# Side-chain substitutions in a minibinder against an Xre/MbcA/ParS-like antitoxin

The target was an antitoxin Xre/MbcA/ParS-like toxin-binding domain-containing protein from Pseudomonadota.

Target sequence: MRLVSTDYRPVEYHKDIDAFVLSVGSAAPMALVETERAGVSSRFVKQLPVRMHIPATRLYTMMGIPKATIEKKAAANQSLTGMAGKSALGLARLLGIAQSIVANSTSPEARGFDAVAWLGQWLDSPQPALGGRKPGDLIDTPTGVDVVARLLGALESGAYQ

Starting binder sequence: MSEVLELVRKNSKKVRENPEEFVREAREEIEYRIKYGSEEDKEYYKKVLLNLKFLAIILLSRR

The two are predicted to dock like this:
Amino acid sequence: MRLVSTDYRPVEYHKDIDAFVLSVGSAAPMALVETERAGVSSRFVKQLPVRMHIPATRLYTMMGIPKATIEKKAAANQSLTGMAGKSALGLARLLGIAQSIVANSTSPEARGFDAVAWLGQWLDSPQPALGGRKPGDLIDTPTGVDVVARLLGALESGAYQ
Amino acid sequence: MSEVLELVRKNSKKVRENPEEFVREAREEIEYRIKYGSEEDKEYYKKVLLNLKFLAIILLSRR
Repeated sequence: MRLVSTDYRPVEYHKDIDAFVLSVGSAAPMALVETERAGVSSRFVKQLPVRMHIPATRLYTMMGIPKATIEKKAAANQSLTGMAGKSALGLARLLGIAQSIVANSTSPEARGFDAVAWLGQWLDSPQPALGGRKPGDLIDTPTGVDVVARLLGALESGAYQ
Repeated sequence: MSEVLELVRKNSKKVRENPEEFVREAREEIEYRIKYGSEEDKEYYKKVLLNLKFLAIILLSRR
């Protein structure tokens, strides 16, 4: 397959957090590459703590983004770019995985289950598969996000670690 | 989450043979601790309950 970055558009900001997360979760890989280059809305990141039921300072620490950076970018209606943008996109990807697990389920327990809030709690919970580390302590880097995404997949498949 | 995964491991036969009953019994025990526990226990077991619900989504999704 030949990759042509100009043929794909970044995933666009959506004021509805759940809609943006869904768009990220269903985006083609090249659209995610363009999203990393363009940056992630600081408004999305500013909205997340309330939606995920996490204190803002804890969430921003997980992402490795100073609160002042988020406030400054949001006041100027600017995107988070560079490592901050990659971390924000990584979190959106994890949210998309959690939502997908719930959305694809036929279990009655899935009705009304808030996958976004669950992920907020789960990221702060020590995991034996991570040697007692919290998943949220790994998501300040793209590699750490991939580790956590793999752990979520293991939960879904029943391959508990 | 580790508490819920440990319950699954200790009850692997029931989880395999009757996952619905496993989930119901685990939920009842956790909800009892939420209702009658100390304030610290209530907050802890509310988190355990949320993890059980997520795991139940996975365990009961086999169609």

All structures and outcomes described here were computed, and none was measured in an experiment.

## N51Y

With N51Y, in the binder's third helix, computed binding went down from the starting design. Asn51 had hydrogen-bonded to target Trp118 and Gln121. Tyrosine instead lay against target Trp118 and Trp122, and binder Lys47 lost its backbone hydrogen bond to Gln121. The ring's packing apparently did not repay the lost polar contacts, and the starting design remained the running best.

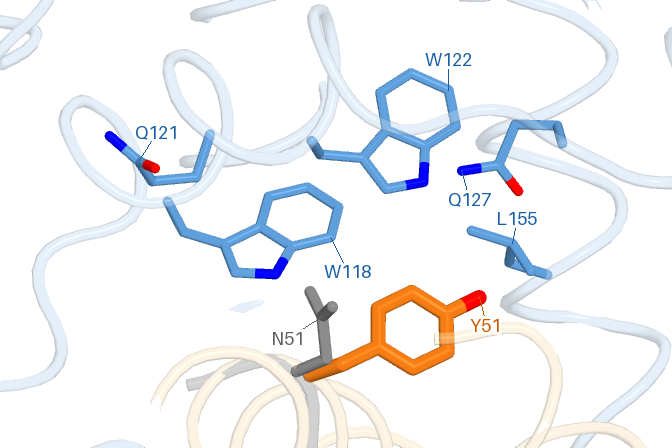
N51Y, with the old side chain gray, the new one orange, and target residues including Trp118, Gln121 and Trp122 blue. Each close-up shows one of several predicted models, with close polar atoms joined by dashes; the discussion ignores those that don't recur across predictions.

## L50R, L55F and I57Q

This variant scored far below the start and could not be placed reliably on the target. All three original helix 3 residues had made nonpolar contacts, including Leu50 with target Phe113 and Trp118, Leu55 with target Tyr160, and Ile57 with target Val102 and Phe113. Arginine and glutamine plausibly suited that surface poorly, though no single substitution could be blamed.

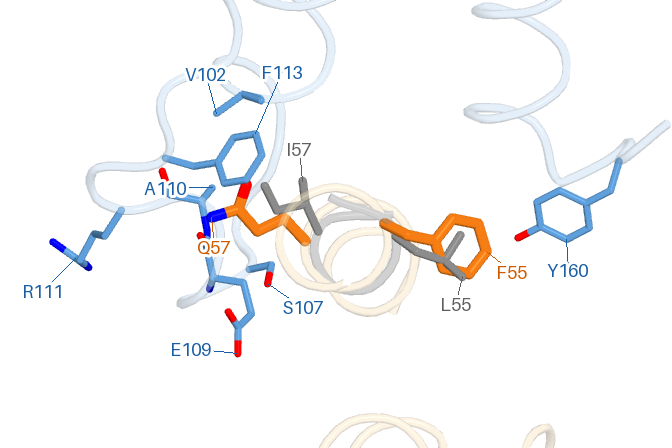
I57Q and L55F laid onto the earlier pose, near target Val102, Phe113 and Tyr160.

## I57R

I57R sent computed binding down. Binder Ile57 had nestled among target Val102, Glu109, Ala110 and Phe113, with a backbone hydrogen bond to Ser105. The variant adopted a different pose, in which arginine reached only Glu109 and formed a salt bridge. That charge pair seemed a poor exchange for a filled hydrophobic pocket.

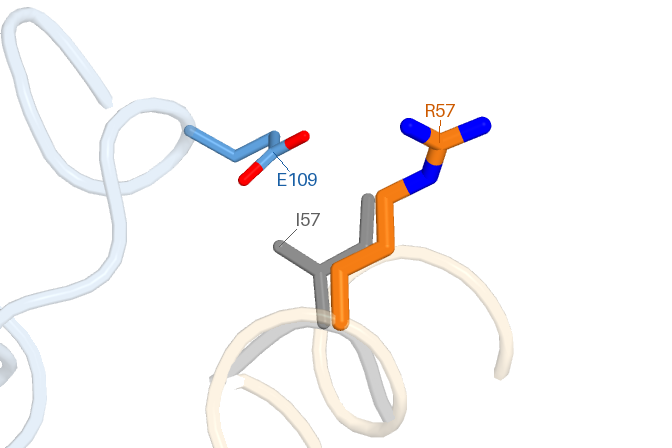
I57R beside target Glu109, with the old binder laid onto the new pose.

## I57V and L59G

Together, I57V and L59G scored below the running best. Valine kept isoleucine's contacts, while glycine gave up a faint touch on target Tyr160. The pose shifted, and binder Met1 and Ser2 came away from target Trp122 and Pro128. Valine's smaller volume or glycine's tendency to loosen helices could have been responsible.

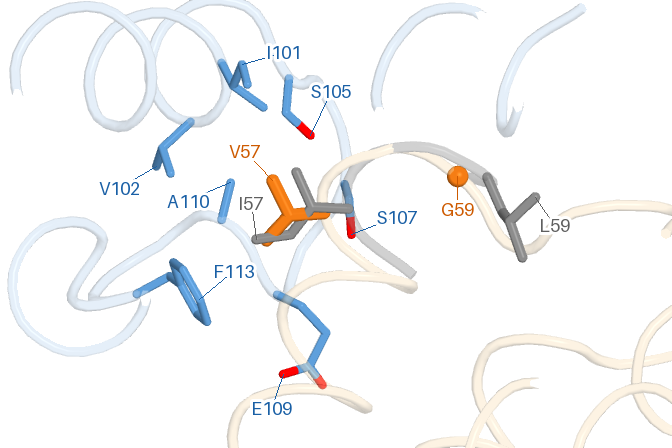
I57V and L59G, with target Val102, Glu109, Ala110 and Phe113.

## L50M and S61N

Computed binding went up with L50M and S61N. The flexible Met50 kept leucine's contacts with target Phe113, Trp118 and Gln121 and also reached Ala117. Just beyond helix 3, binder Ser61 had hydrogen-bonded to target Ser105. Asn61 rested against that serine and hydrogen-bonded to the backbone and side chain of target Thr106, which also gained a bond from the backbone of binder Arg62. Both substitutions were carried forward.

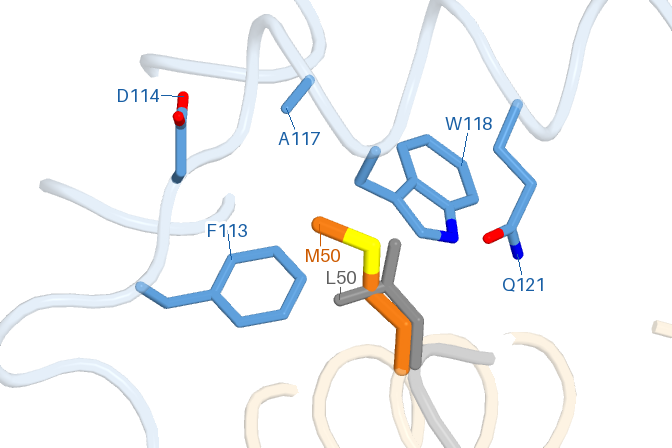
L50M among target Phe113, Ala117, Trp118 and Gln121.

## V8M

V8M, in helix 1, left computed binding essentially unchanged. Methionine settled against target Tyr160, which valine had only grazed. The added contact brought no evident benefit, and the running best kept valine.

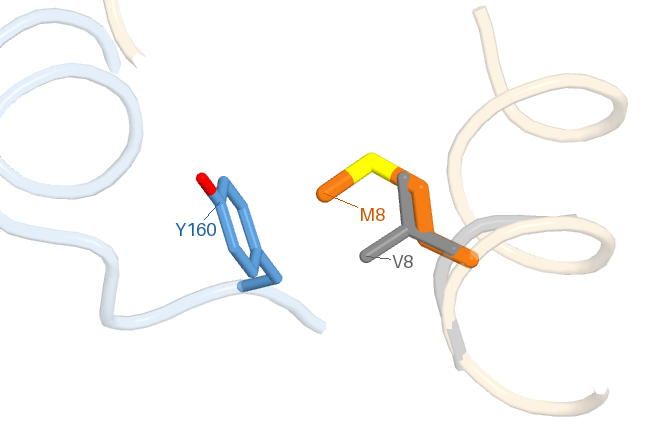
V8M next to target Tyr160.

## I57N

The I57N variant fell far below the running best. The pose changed, and of isoleucine's target partners, asparagine retained only Glu109. Because the two side chains are similar in size, polarity was the likely problem beside target Val102 and Phe113.

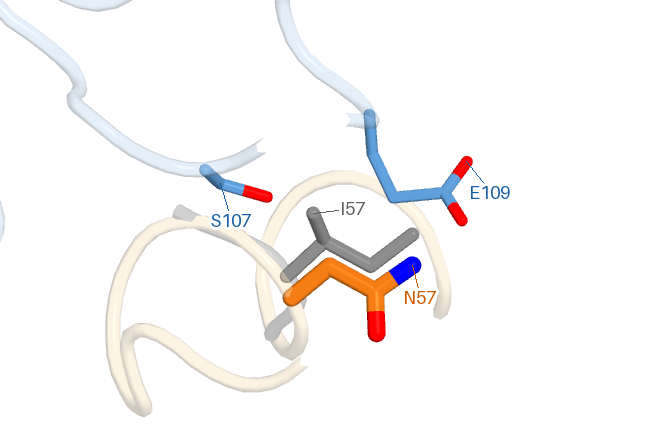
I57N near target Ser107 and Glu109, with the old binder laid onto the new pose.

## F54R

Computed binding went down sharply with F54R. In helix 3, Phe54 had sat among target Ile101, Val102, Phe113 and Trp118. Arginine yielded no dependable pose, probably because this hydrophobic cluster offered little to compensate for burying a charge.

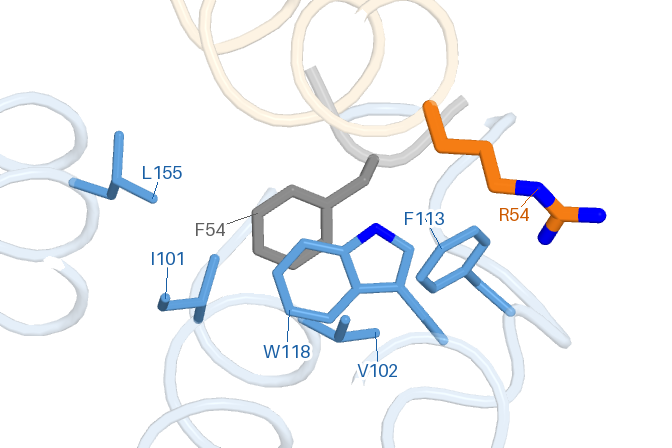
F54R with target Ile101, Val102, Phe113 and Trp118.

## I57M and L60F

Pairing I57M with L60F put the variant far below the running best. Met57 still contacted target Val102, Ala110 and Phe113 but lacked the backbone hydrogen bond to Ser105. Phe60 lost leucine's light contact with target Thr106 and Ser107, and helix 1 contacts with target Pro128 and Leu155 disappeared. Both replacements were nonpolar, suggesting that shape mattered too.

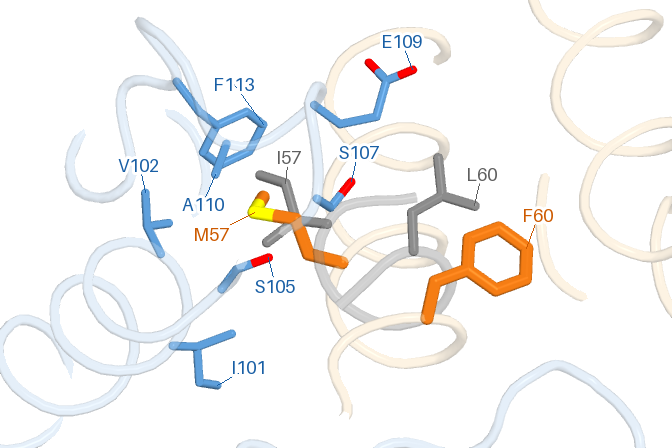
I57M and L60F, with target Val102, Ser105, Ala110 and Phe113.

## L5E and M50S

L5E with M50S drove computed binding far down. In helix 1, Leu5 had leaned on target Leu155 and Tyr160, which glutamate merely brushed. Ser50 scarcely reached target Phe113 and Trp118, and binder Lys47 and Asn51 lost their hydrogen bonds to target Gln121. Stripping nonpolar cover from two patches at once probably explained the large drop.

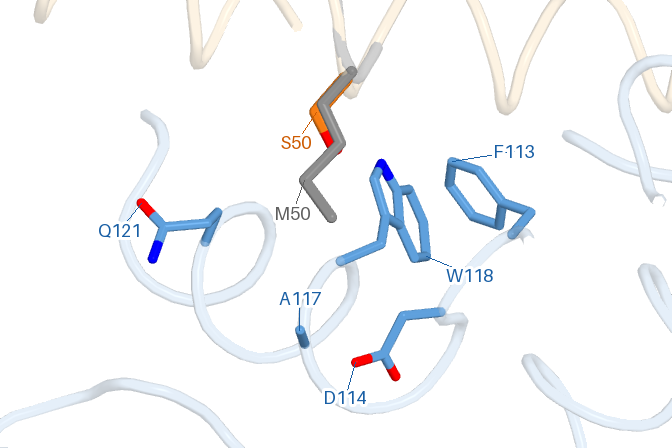
M50S facing target Phe113, Ala117, Trp118 and Gln121.

## I57W and N61T

The variant carrying I57W and N61T scored far below the running best, with no trustworthy pose. Tryptophan may have overfilled the pocket by target Val102 and Phe113, and threonine may have been too short to reproduce asparagine's bonds to target Thr106. Their effects could not be separated.

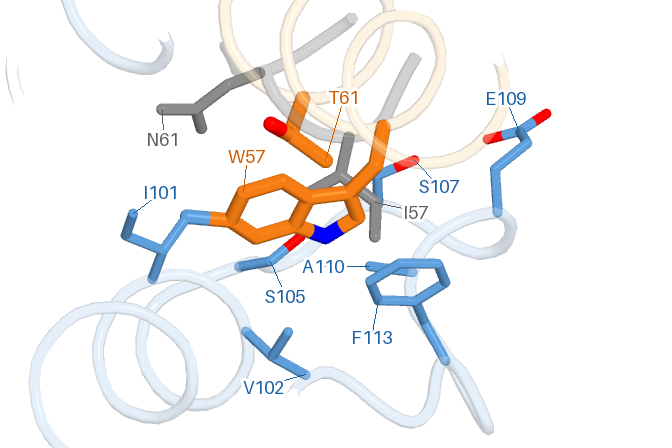
I57W and N61T, with target Val102, Ser105, Glu109 and Phe113.

## N61S

Computed binding went down when N61S restored the original serine. Ser61 still touched target Ser105, but the hydrogen bonds from binder positions 61 and 62 to target Thr106 vanished. Since Met50 remained, this variant isolated a benefit of Asn61, probably the longer reach of its amide.

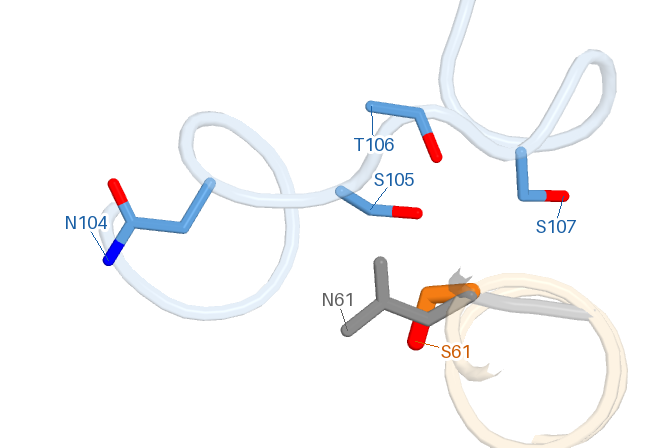
N61S beside target Asn104, Ser105, Thr106 and Ser107.

## K53T and N61Y

K53T and N61Y together landed far below the running best. Thr53, in helix 3, preserved lysine's contact with target Phe113. Tyr61 lay against target Ser107 and Pro108, abandoning the bonds to Thr106. That loss echoed N61S, although threonine, a poor helix former, may have added to the cost.

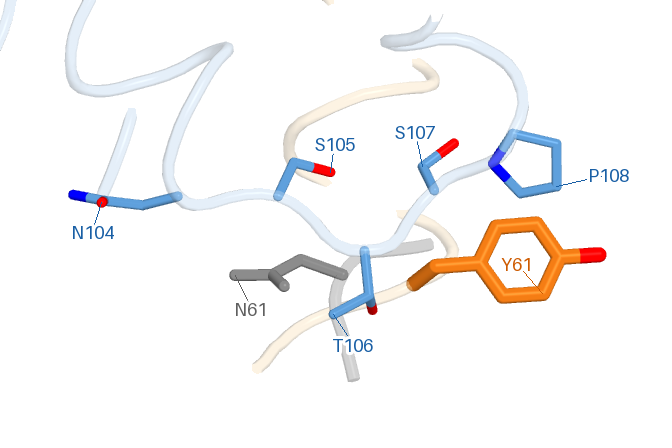
N61Y along the target segment from Asn104 to Pro108.

## K47A, N51G and N61S

These substitutions took computed binding steeply down, leaving the pose uncertain. Binder Lys47 had contacted target Gln121, Asn51 had bonded to target Trp118 and Gln121, and Asn61 to target Thr106. Shortening all three side chains presumably weakened both polar anchoring sites, and glycine may also have destabilized the helix.

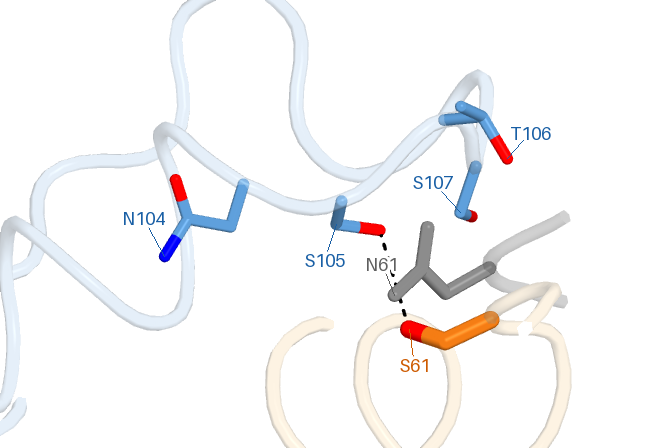
N61S from this variant, with target Ser105, Thr106 and Ser107.

## V8M, N51D and K53M

This combination scored above the running best, and all three substitutions were kept. Met8 again met target Tyr160, and Asp51 preserved the hydrogen bonds to target Trp118 and Gln121, both of which can donate to a carboxylate. Met53 lay against target Glu109 as well as Phe113.

The gain came despite losing binder Arg27's salt bridge to Glu109 and binder Arg62's bond to target Thr106. V8M alone had been neutral, which pointed toward the other substitutions or a joint effect.

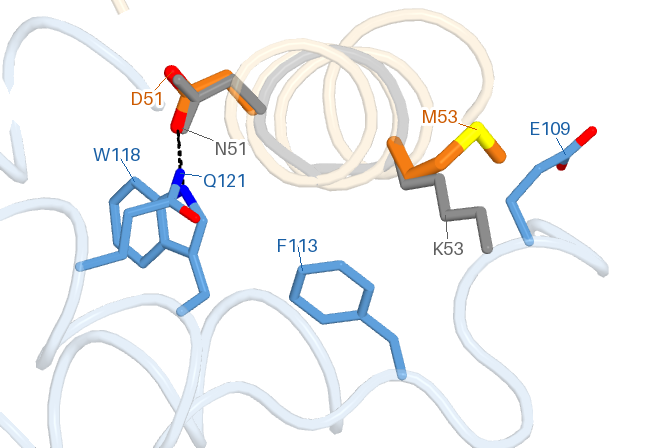
N51D and K53M, with target Glu109, Phe113, Trp118 and Gln121.

## L5E, M50A and N61S

With L5E, M50A and N61S, computed binding went far down. Each new residue only skimmed the target: Glu5 at Leu155 and Tyr160, Ala50 at Phe113 and Trp118, and Ser61 around Thr106. Binder Asp51 also lost its bond to target Gln121. A similar loss had accompanied L5E and M50S, hinting that the surrounding packing supported this bond.

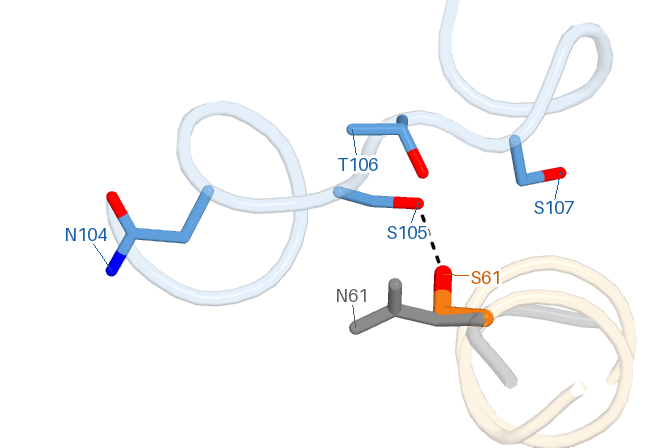
N61S from this combination, near target Asn104 through Ser107.

## F54I, A56L and L60F

This helix 3 variant scored far below the running best. Ile54 held on to target Phe113 and Trp118 but no longer reached Ile101 and Val102, so it may have underfilled the cluster. Neither Leu56 nor Phe60 made lasting contact, whereas Ala56 had grazed target Glu109 and Leu60 had rested on it. Any of these changes could have contributed.

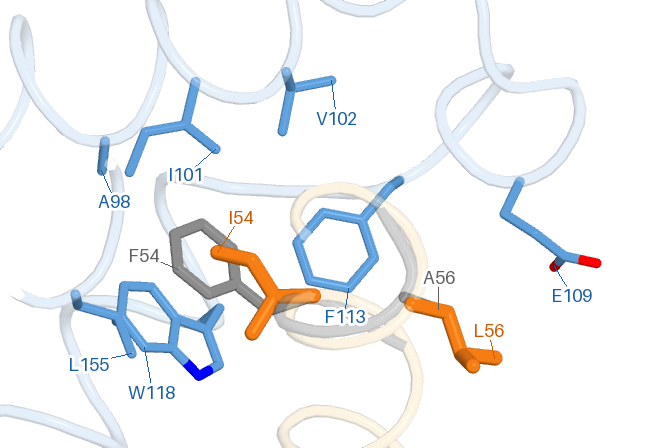
F54I and A56L, with target Ile101, Val102, Glu109, Phe113 and Trp118.

## L55M

L55M moved computed binding up and was carried forward. In helix 3, Leu55 had hardly reached target Leu155, and the longer, unbranched methionine closed that gap. Binder Arg62 also regained its backbone hydrogen bond to target Thr106. Closer nonpolar packing was a plausible source of the gain.

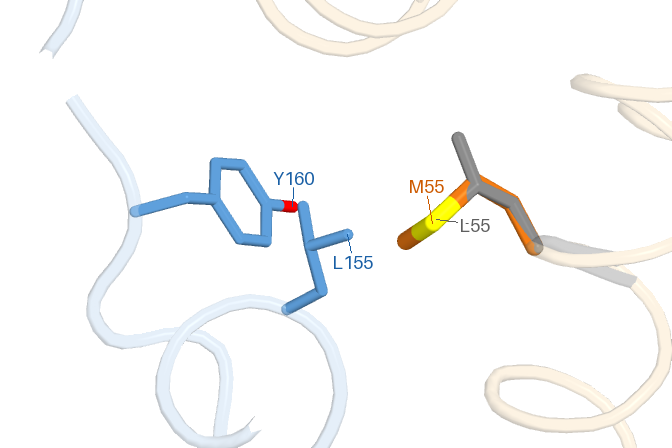
L55M near target Leu155 and Tyr160.

## S2A

S2A scored about level with the running best and was not retained. At the start of helix 1, alanine contacted target Pro128 just as serine had, suggesting that the hydroxyl mattered little.

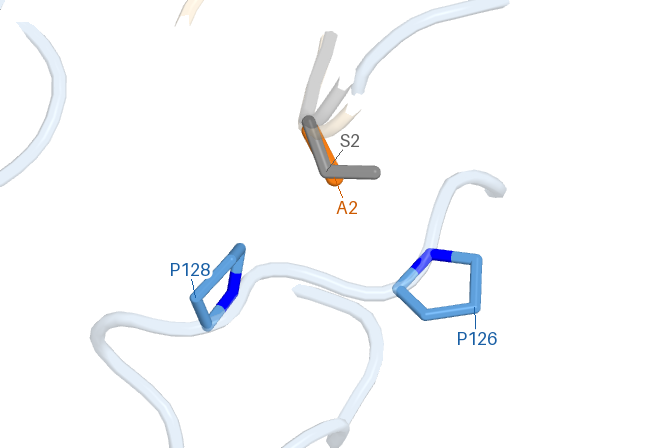
S2A beside target Pro126 and Pro128.

## The final design and what the predictions favored

The overall best design carried V8M, L50M, N51D, K53M, L55M and S61N. It scored far above the start, and its interface was confidently predicted.

Final binder sequence: MSEVLELMRKNSKKVRENPEEFVREAREEIEYRIKYGSEEDKEYYKKVLMDLMFMAIILLNRR

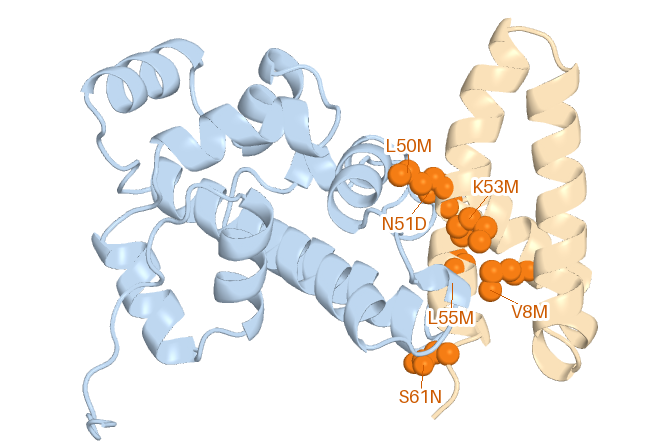
The final complex, with the target pale blue, the binder pale orange, and side chains that differ from the start as orange spheres.

The predictions favored a hydrophobic face on binder helix 3, centered on Phe54 and Ile57 against the target surface around Val102 and Phe113. Methionines at binder positions 50, 53 and 55 extended the packing, though only Met55 was shown to help alone. Binder Leu5 covered target Leu155 and Tyr160, while the single substitutions at positions 2 and 8 made little difference.

Around that core, the favored polar groups were aspartate or asparagine at binder position 51, facing target Trp118 and Gln121, and asparagine at 61, facing target Thr106.

The predictions argued against charged or polar residues at 54 and 57, tyrosine at 51, and serine at 61. Every variant that replaced Ile57 scored lower, as did the combinations containing Phe60, or Glu5 with a small residue at 50.